# Seating a two-helix minibinder on a viral histone-like protein

A phenylalanine sits in a loop of the viral histone-like protein from Bacteroidaceae, next to a proline, offering a binder an aromatic ring to rest against. Here a 65-residue minibinder covers that ring, and each variant is compared with the reference, meaning the best design so far. All structures and outcomes are computed predictions, and no binding was measured.

Target sequence: MAILFDWYEDPKPSNKQQGENGNTLHPRIKYNGSTGTDVLRRRIQERCSLTETDVTAVLDALSHIMGQELAEGRQVHLDGIGYFHPCLTTTEPVTVDTKRKVTKVKLKAIQFRADQTLKNEFGVLKVKNLKGGLDFTQLTNEEIDLQLTKYFRTHPFMRRHDFQYLCGMTRSTAMRHIRRLRDEGKLKNMGGAMQPIYVPGSGYYGNNKEVSVKTE

Starting binder: SEEERFREFLRMYLRTARRLFEHMLERFLRENPGASEEQLRAFLREYMYWARILYRYRKEDFFSQ

The phenylalanine is the target's F157. The binder initially meets it with L20 from helix 1 and with W50, L54 and Y57 from helix 2. Helix 1 also lies against the target's P156, M190 and V199, while helix 2 reaches R159, Q195 and I197.

## 1. Y57K

The binder's Y57, which rests against the target's F157 and R159, becomes lysine. Computed binding is essentially unchanged. K57 loses F157 and puts a positive charge beside R159, but the binder's D61 leaves the target's Q195 to form a salt bridge with that arginine. The gains and losses may cancel.

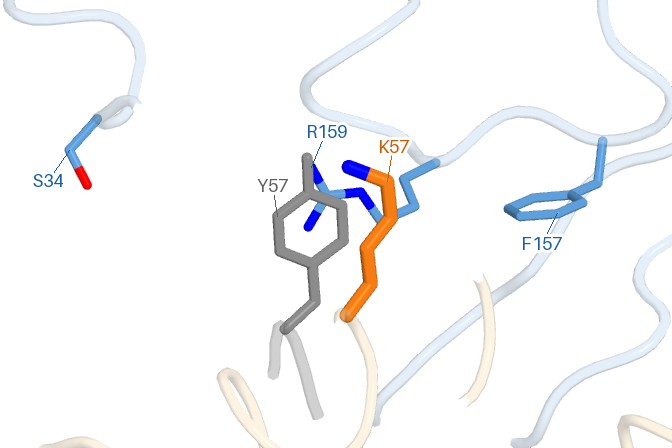
Y57K near the target's S34, F157 and R159, with the old side chain gray, the new one orange and target residues blue. Dashes in these pictures mark polar contacts in a single prediction; a bond that most other predictions lack is treated as absent in the text.

## 2. R58P

Proline replaces R58, a helix 2 residue that hydrogen-bonds to the backbone and side chain of the target's Q195. The variant ranks far lower. It has no reliable predicted placement, so its contacts cannot be read. Proline lacks the amide hydrogen that a helix uses for bonding, and probably distorts this one.

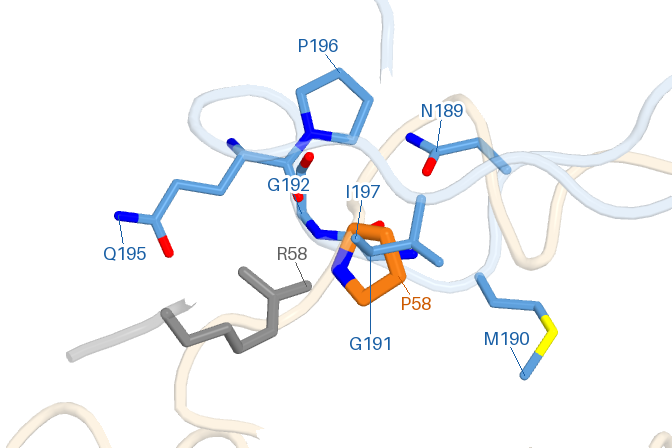
R58P laid onto the reference's pose, near the target's M190, G191, Q195 and I197.

## 3. I53F

I53 on helix 2 only grazes the target's D38 and F157. With phenylalanine in its place, the modelled interaction gets much weaker, and the binder's position becomes uncertain. One possibility is that the rigid ring needs more room than this spot offers, since light contact need not mean empty space.

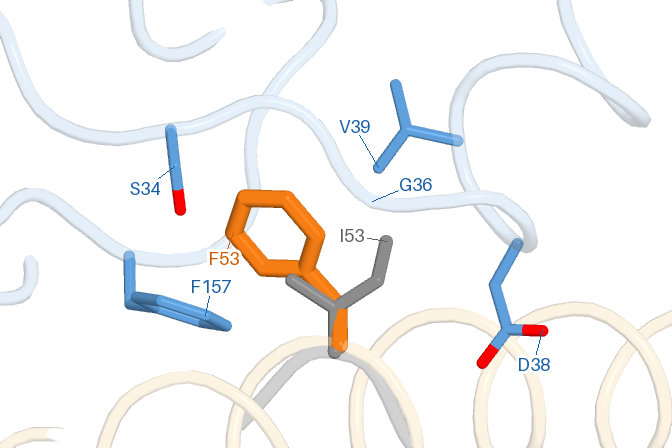
I53F superimposed on the reference's pose, with the target's D38, V39 and F157.

## 4. E31A

Near the end of helix 1, E31 brushes the target's G206 and is shortened to alanine. Computed binding goes up sharply, and E31A becomes the reference.

A31 makes no lasting contact, but the binder shifts and its R27 now lies against the target's N207. The benefit therefore seems indirect: removing a charged side chain with no clear partner may let the helix settle better along this loop.

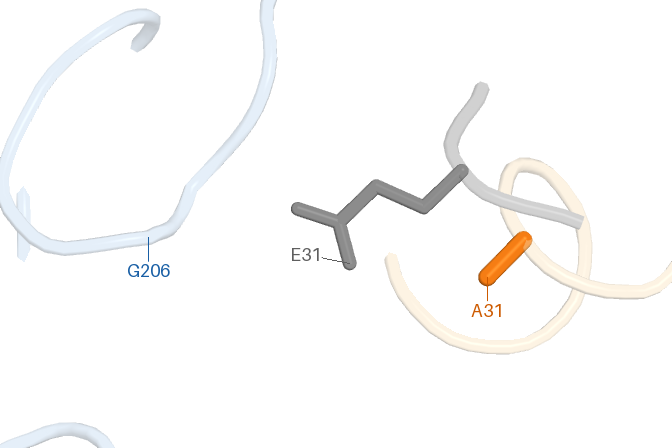
E31A beside the target's G206.

## 5. Y57K

Lysine again replaces the tyrosine that touches the target's F157 and R159, now with E31A present. This variant is predicted to bind far more weakly. The binder moves, and K57 forms a salt bridge with the target's D162 while sitting close to R159. Losing F157 and approaching a like charge may outweigh the bridge here, though the contacts do not explain the size of the drop.

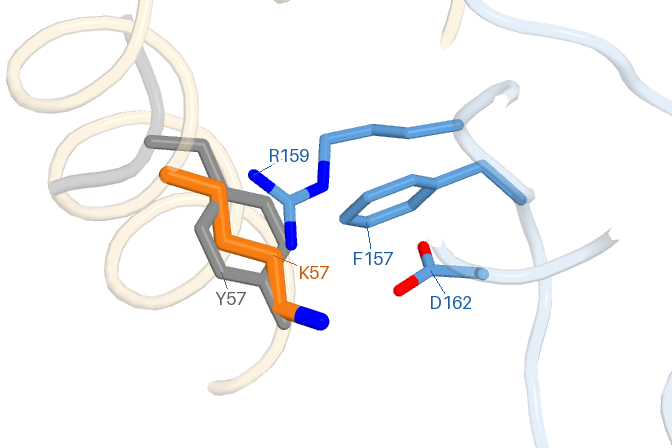
Y57K with the target's F157, R159 and D162.

## 6. L54M

The binder's L54 spans the target's F157 and I197. Changing it to methionine is expected to hurt. M54 keeps F157 but loses I197, which suggests that this position needs to reach both hydrophobic partners. A new hydrogen bond from the backbone of the binder's R58 to the target's Q195 apparently does not compensate.

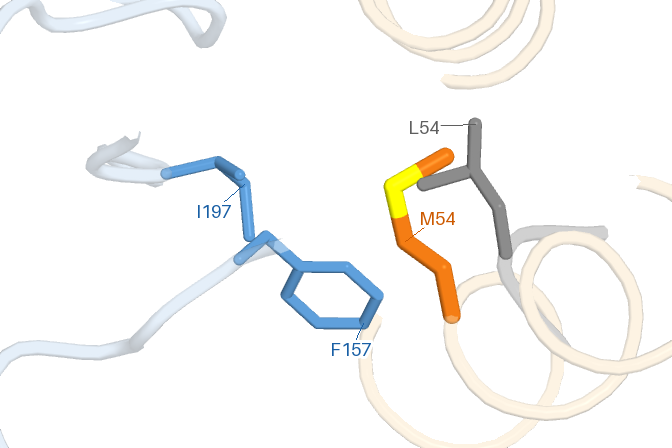
L54M with the target's F157 and I197.

## 7. Y57Q

Glutamine takes over from Y57, removing the ring that lies on the target's F157 and R159. The variant ranks about level with the reference, which stays. Q57 touches only R159, while the binder adds a T16 contact with the target's I197 and a hydrogen bond from its R58 backbone to Q195. These may offset the lost ring.

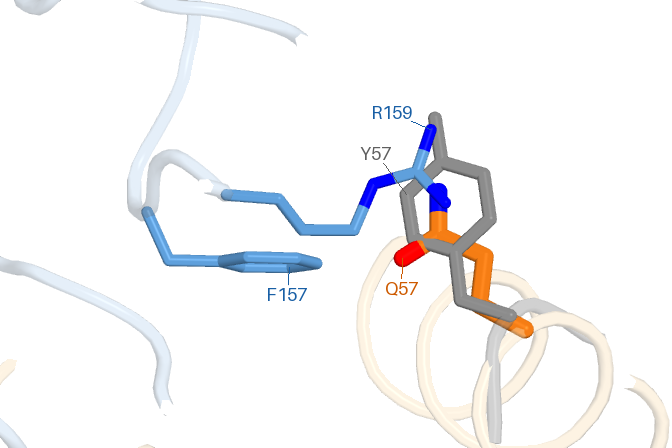
Y57Q beside the target's F157 and R159.

## 8. R19Q

On helix 1, R19 leans on the target's M190 and hydrogen-bonds to its backbone. When it becomes glutamine, the modelled interaction gets weaker. Q19 still touches M190, but the hydrogen bond is gone, probably because the shorter side chain cannot reach the backbone carbonyl.

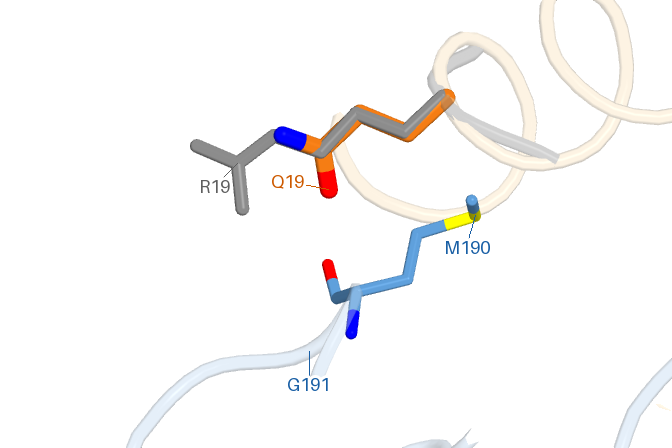
R19Q next to the target's M190 and G191.

## 9. Y57V

Valine now replaces Y57, the neighbour of the target's F157 and R159. Computed binding goes down. V57 keeps only R159, and the binder's R58 picks up the target's I197. Glutamine also gives up F157 without a penalty, so the likelier cause is valine's short, branched shape, which is less suited to a helix.

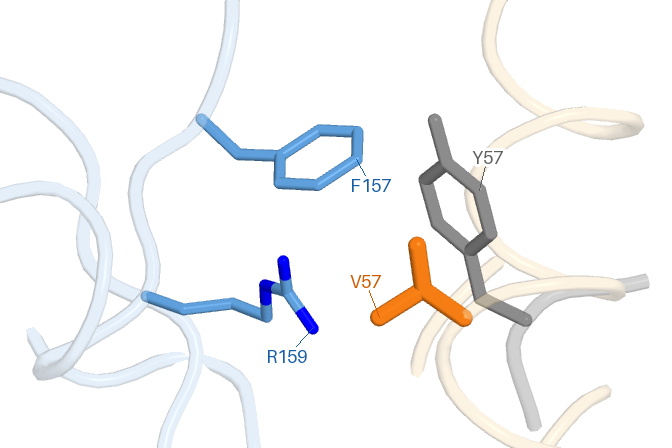
Y57V with the target's F157 and R159.

## 10. R58K

R58, hydrogen-bonded to both the backbone and side chain of the target's Q195, is exchanged for lysine. Predicted binding holds steady, and the reference keeps its arginine. K58 retains the bond to the backbone, drops the one to the side chain and touches the target's I197. The side-chain bond thus looks replaceable.

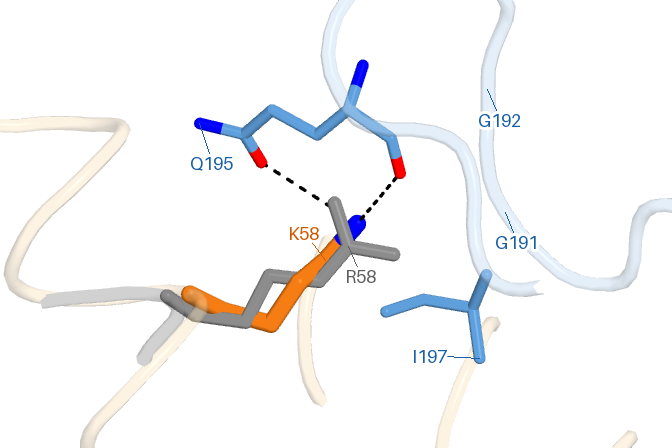
R58K among the target's G191, G192, Q195 and I197.

## 11. H23W

In the reference, the binder's H23 sits against the target's M190 and V199. Enlarging it to tryptophan gives a variant that ranks lower. W23 keeps both partners and adds the target's P156 and P200, so the contacts alone do not explain the result. The larger ring may fit only with some strain.

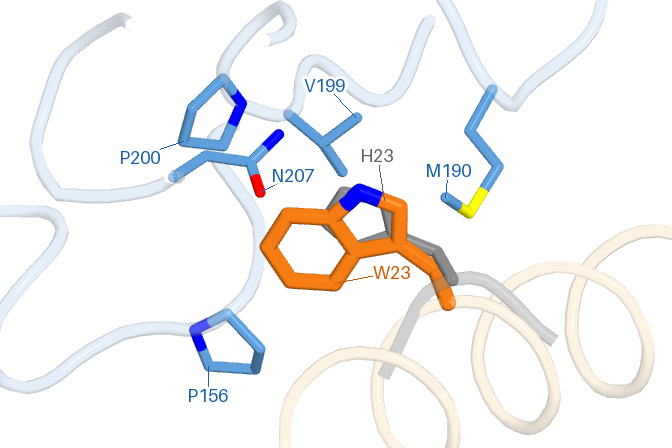
H23W with the target's P156, M190, V199 and P200.

## 12. D61H

Histidine replaces D61, which touches the target's Q195 from late in helix 2. The substitution is expected to hurt. H61 still meets Q195, so the cause may be charge: aspartate can attract the target's nearby R159, whereas a mostly neutral histidine offers little such pull.

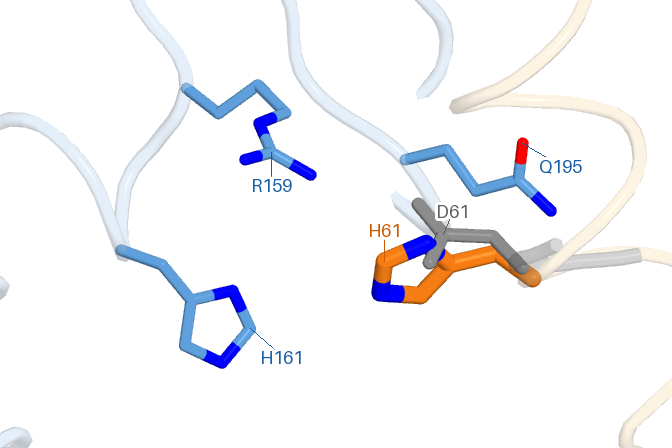
D61H near the target's R159, H161 and Q195.

## 13. R58M

Methionine replaces R58, removing the charged group that hydrogen-bonds to the target's Q195. The modelled interaction gets stronger, making E31A/R58M the reference.

M58 bonds to Q195 through its own backbone. The binder's T16, H23 and F62 gain contacts with the target's I197, P200 and Q195, respectively, while its R27 and R30 lose their links to the target's G206–N207 stretch. A flexible, uncharged side chain may sit more easily near hydrophobic I197 and let neighbouring residues close in.

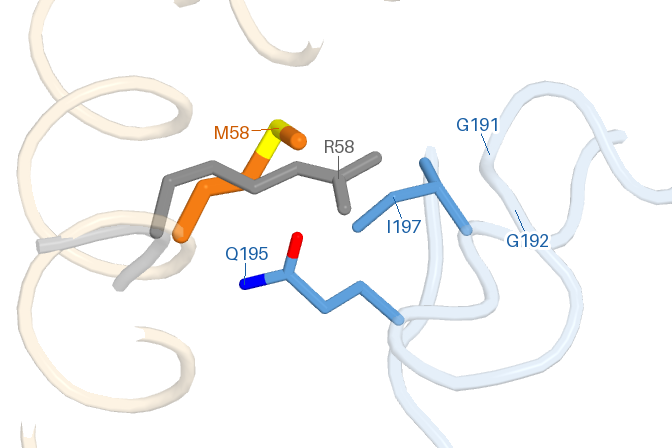
R58M among the target's G191, G192, Q195 and I197.

## 14. F62W

The binder's F62, now resting on the target's Q195, grows to tryptophan. Computed binding hardly moves, and the substitution is not kept. W62 touches the same glutamine, and the binder's T16 gains the target's G191. Phenylalanine seems to supply all the surface that Q195 can use.

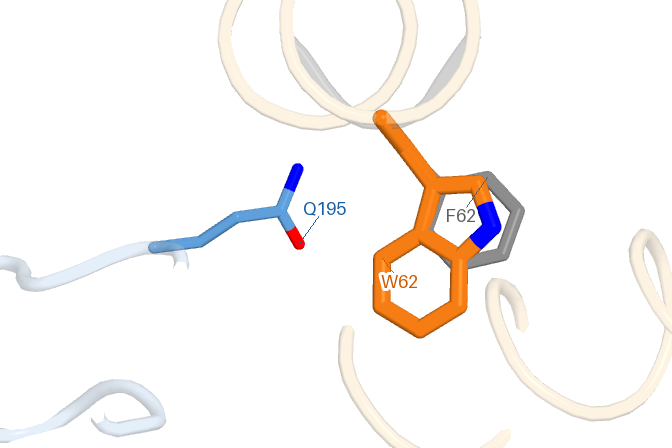
F62W beside the target's Q195.

## 15. M24H

M24 on helix 1 covers the target's P156 and is changed to histidine. The resulting binder is predicted to bind more weakly. H24 keeps that contact and even adds a hydrogen bond to the proline's backbone, while the binder's H23 trades the target's P200 for M190. Stripping water from a polar ring may cost more than the new bond returns.

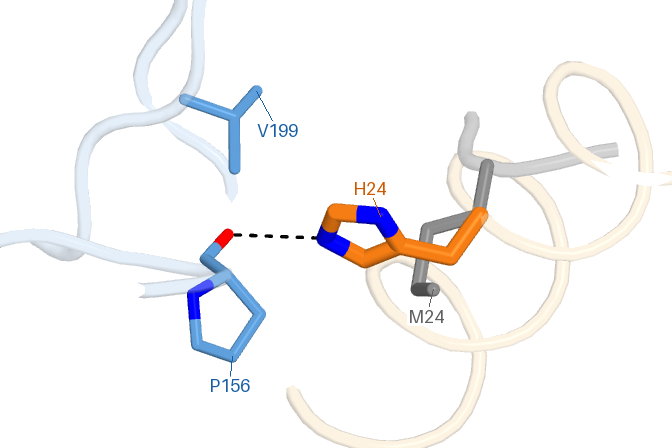
M24H with the target's P156 and V199.

## 16. L54M

With R58M in place, methionine again replaces the leucine that bridges the target's F157 and I197. The ranking is about the same, so leucine stays. The binder shifts, and this time M54 reaches both residues. That fits the idea that covering the pair matters more than which of these side chains does it.

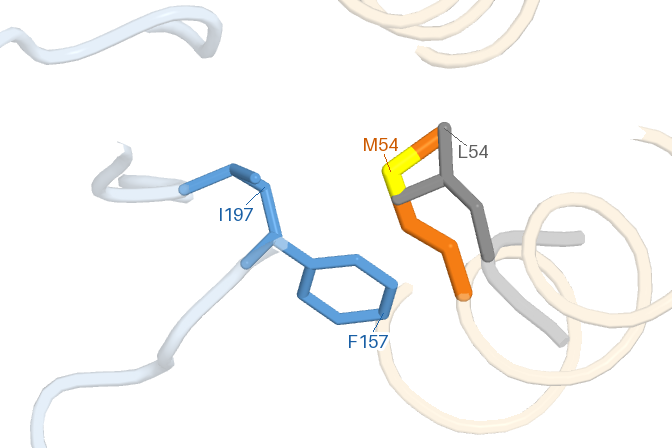
L54M alongside the target's F157 and I197.

## 17. Y57K

Y57, still against the target's F157 and R159, becomes lysine in the E31A/R58M background. Computed binding goes up, and the variant becomes the reference.

K57 lies near R159 and pairs with the target's D162, just as in variant 5, so its own contacts cannot explain the reversal. Elsewhere, the binder's R27 regains the target's G206 and N207. With the binder's neighbouring R58 gone, less positive charge gathers near R159, which may let the salt bridge pay off.

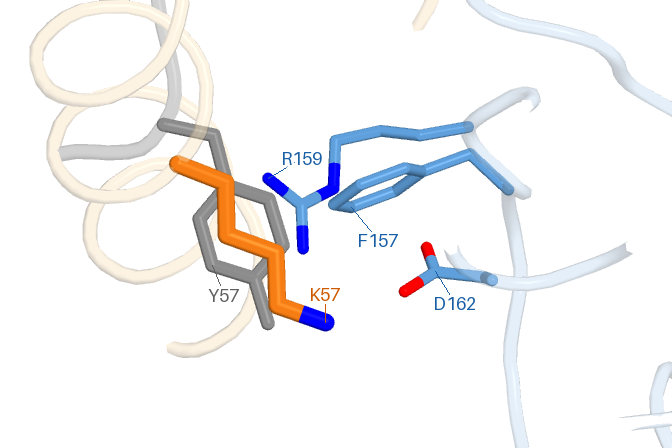
Y57K alongside the target's F157, R159 and D162.

## What this target wants from a binder

The best design is E31A/Y57K/R58M, which ranks far higher than the start and has a confidently predicted interface.

Final binder: SEEERFREFLRMYLRTARRLFEHMLERFLRANPGASEEQLRAFLREYMYWARILYRKMKEDFFSQ

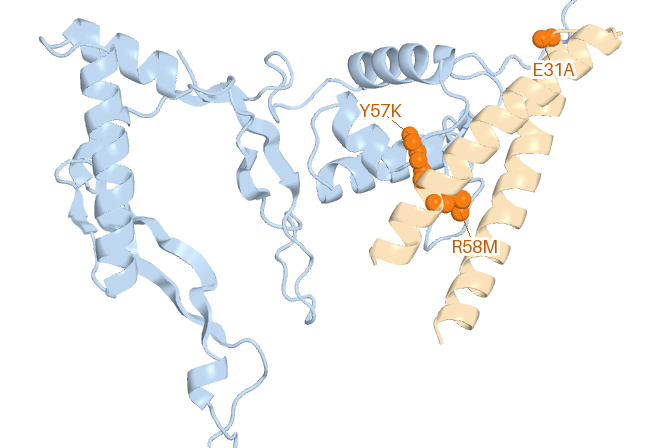
The whole final complex, with the target pale blue, the binder pale orange and the side chains that differ from the start as orange spheres.

The predictions favor a hydrophobic centre over the target's P156, F157 and I197, supplied by the binder's L20, M24, W50 and L54, although L20 and W50 are never varied. Position 54 does best when it reaches both F157 and I197, and position 24 prefers methionine to histidine. Around this centre, arginine at 19 reaches the target's M190 backbone, and histidine at 23 suits the surface at V199 better than tryptophan does.

At the edges, the predictions favor small, neutral alanine at binder position 31, uncharged methionine at 58 and aspartate at 61. In the final complex, M58 lies on the target's I197 and D61 pairs with its R159. Proline at 58, phenylalanine at 53 and valine at 57 are all expected to hurt.

Lysine at binder position 57 can pair with the target's D162, but is favored only once methionine occupies 58. The same substitution is predicted to be neutral, very harmful or helpful depending on the rest of the binder, so a charge placed here has to be judged together with its neighbours.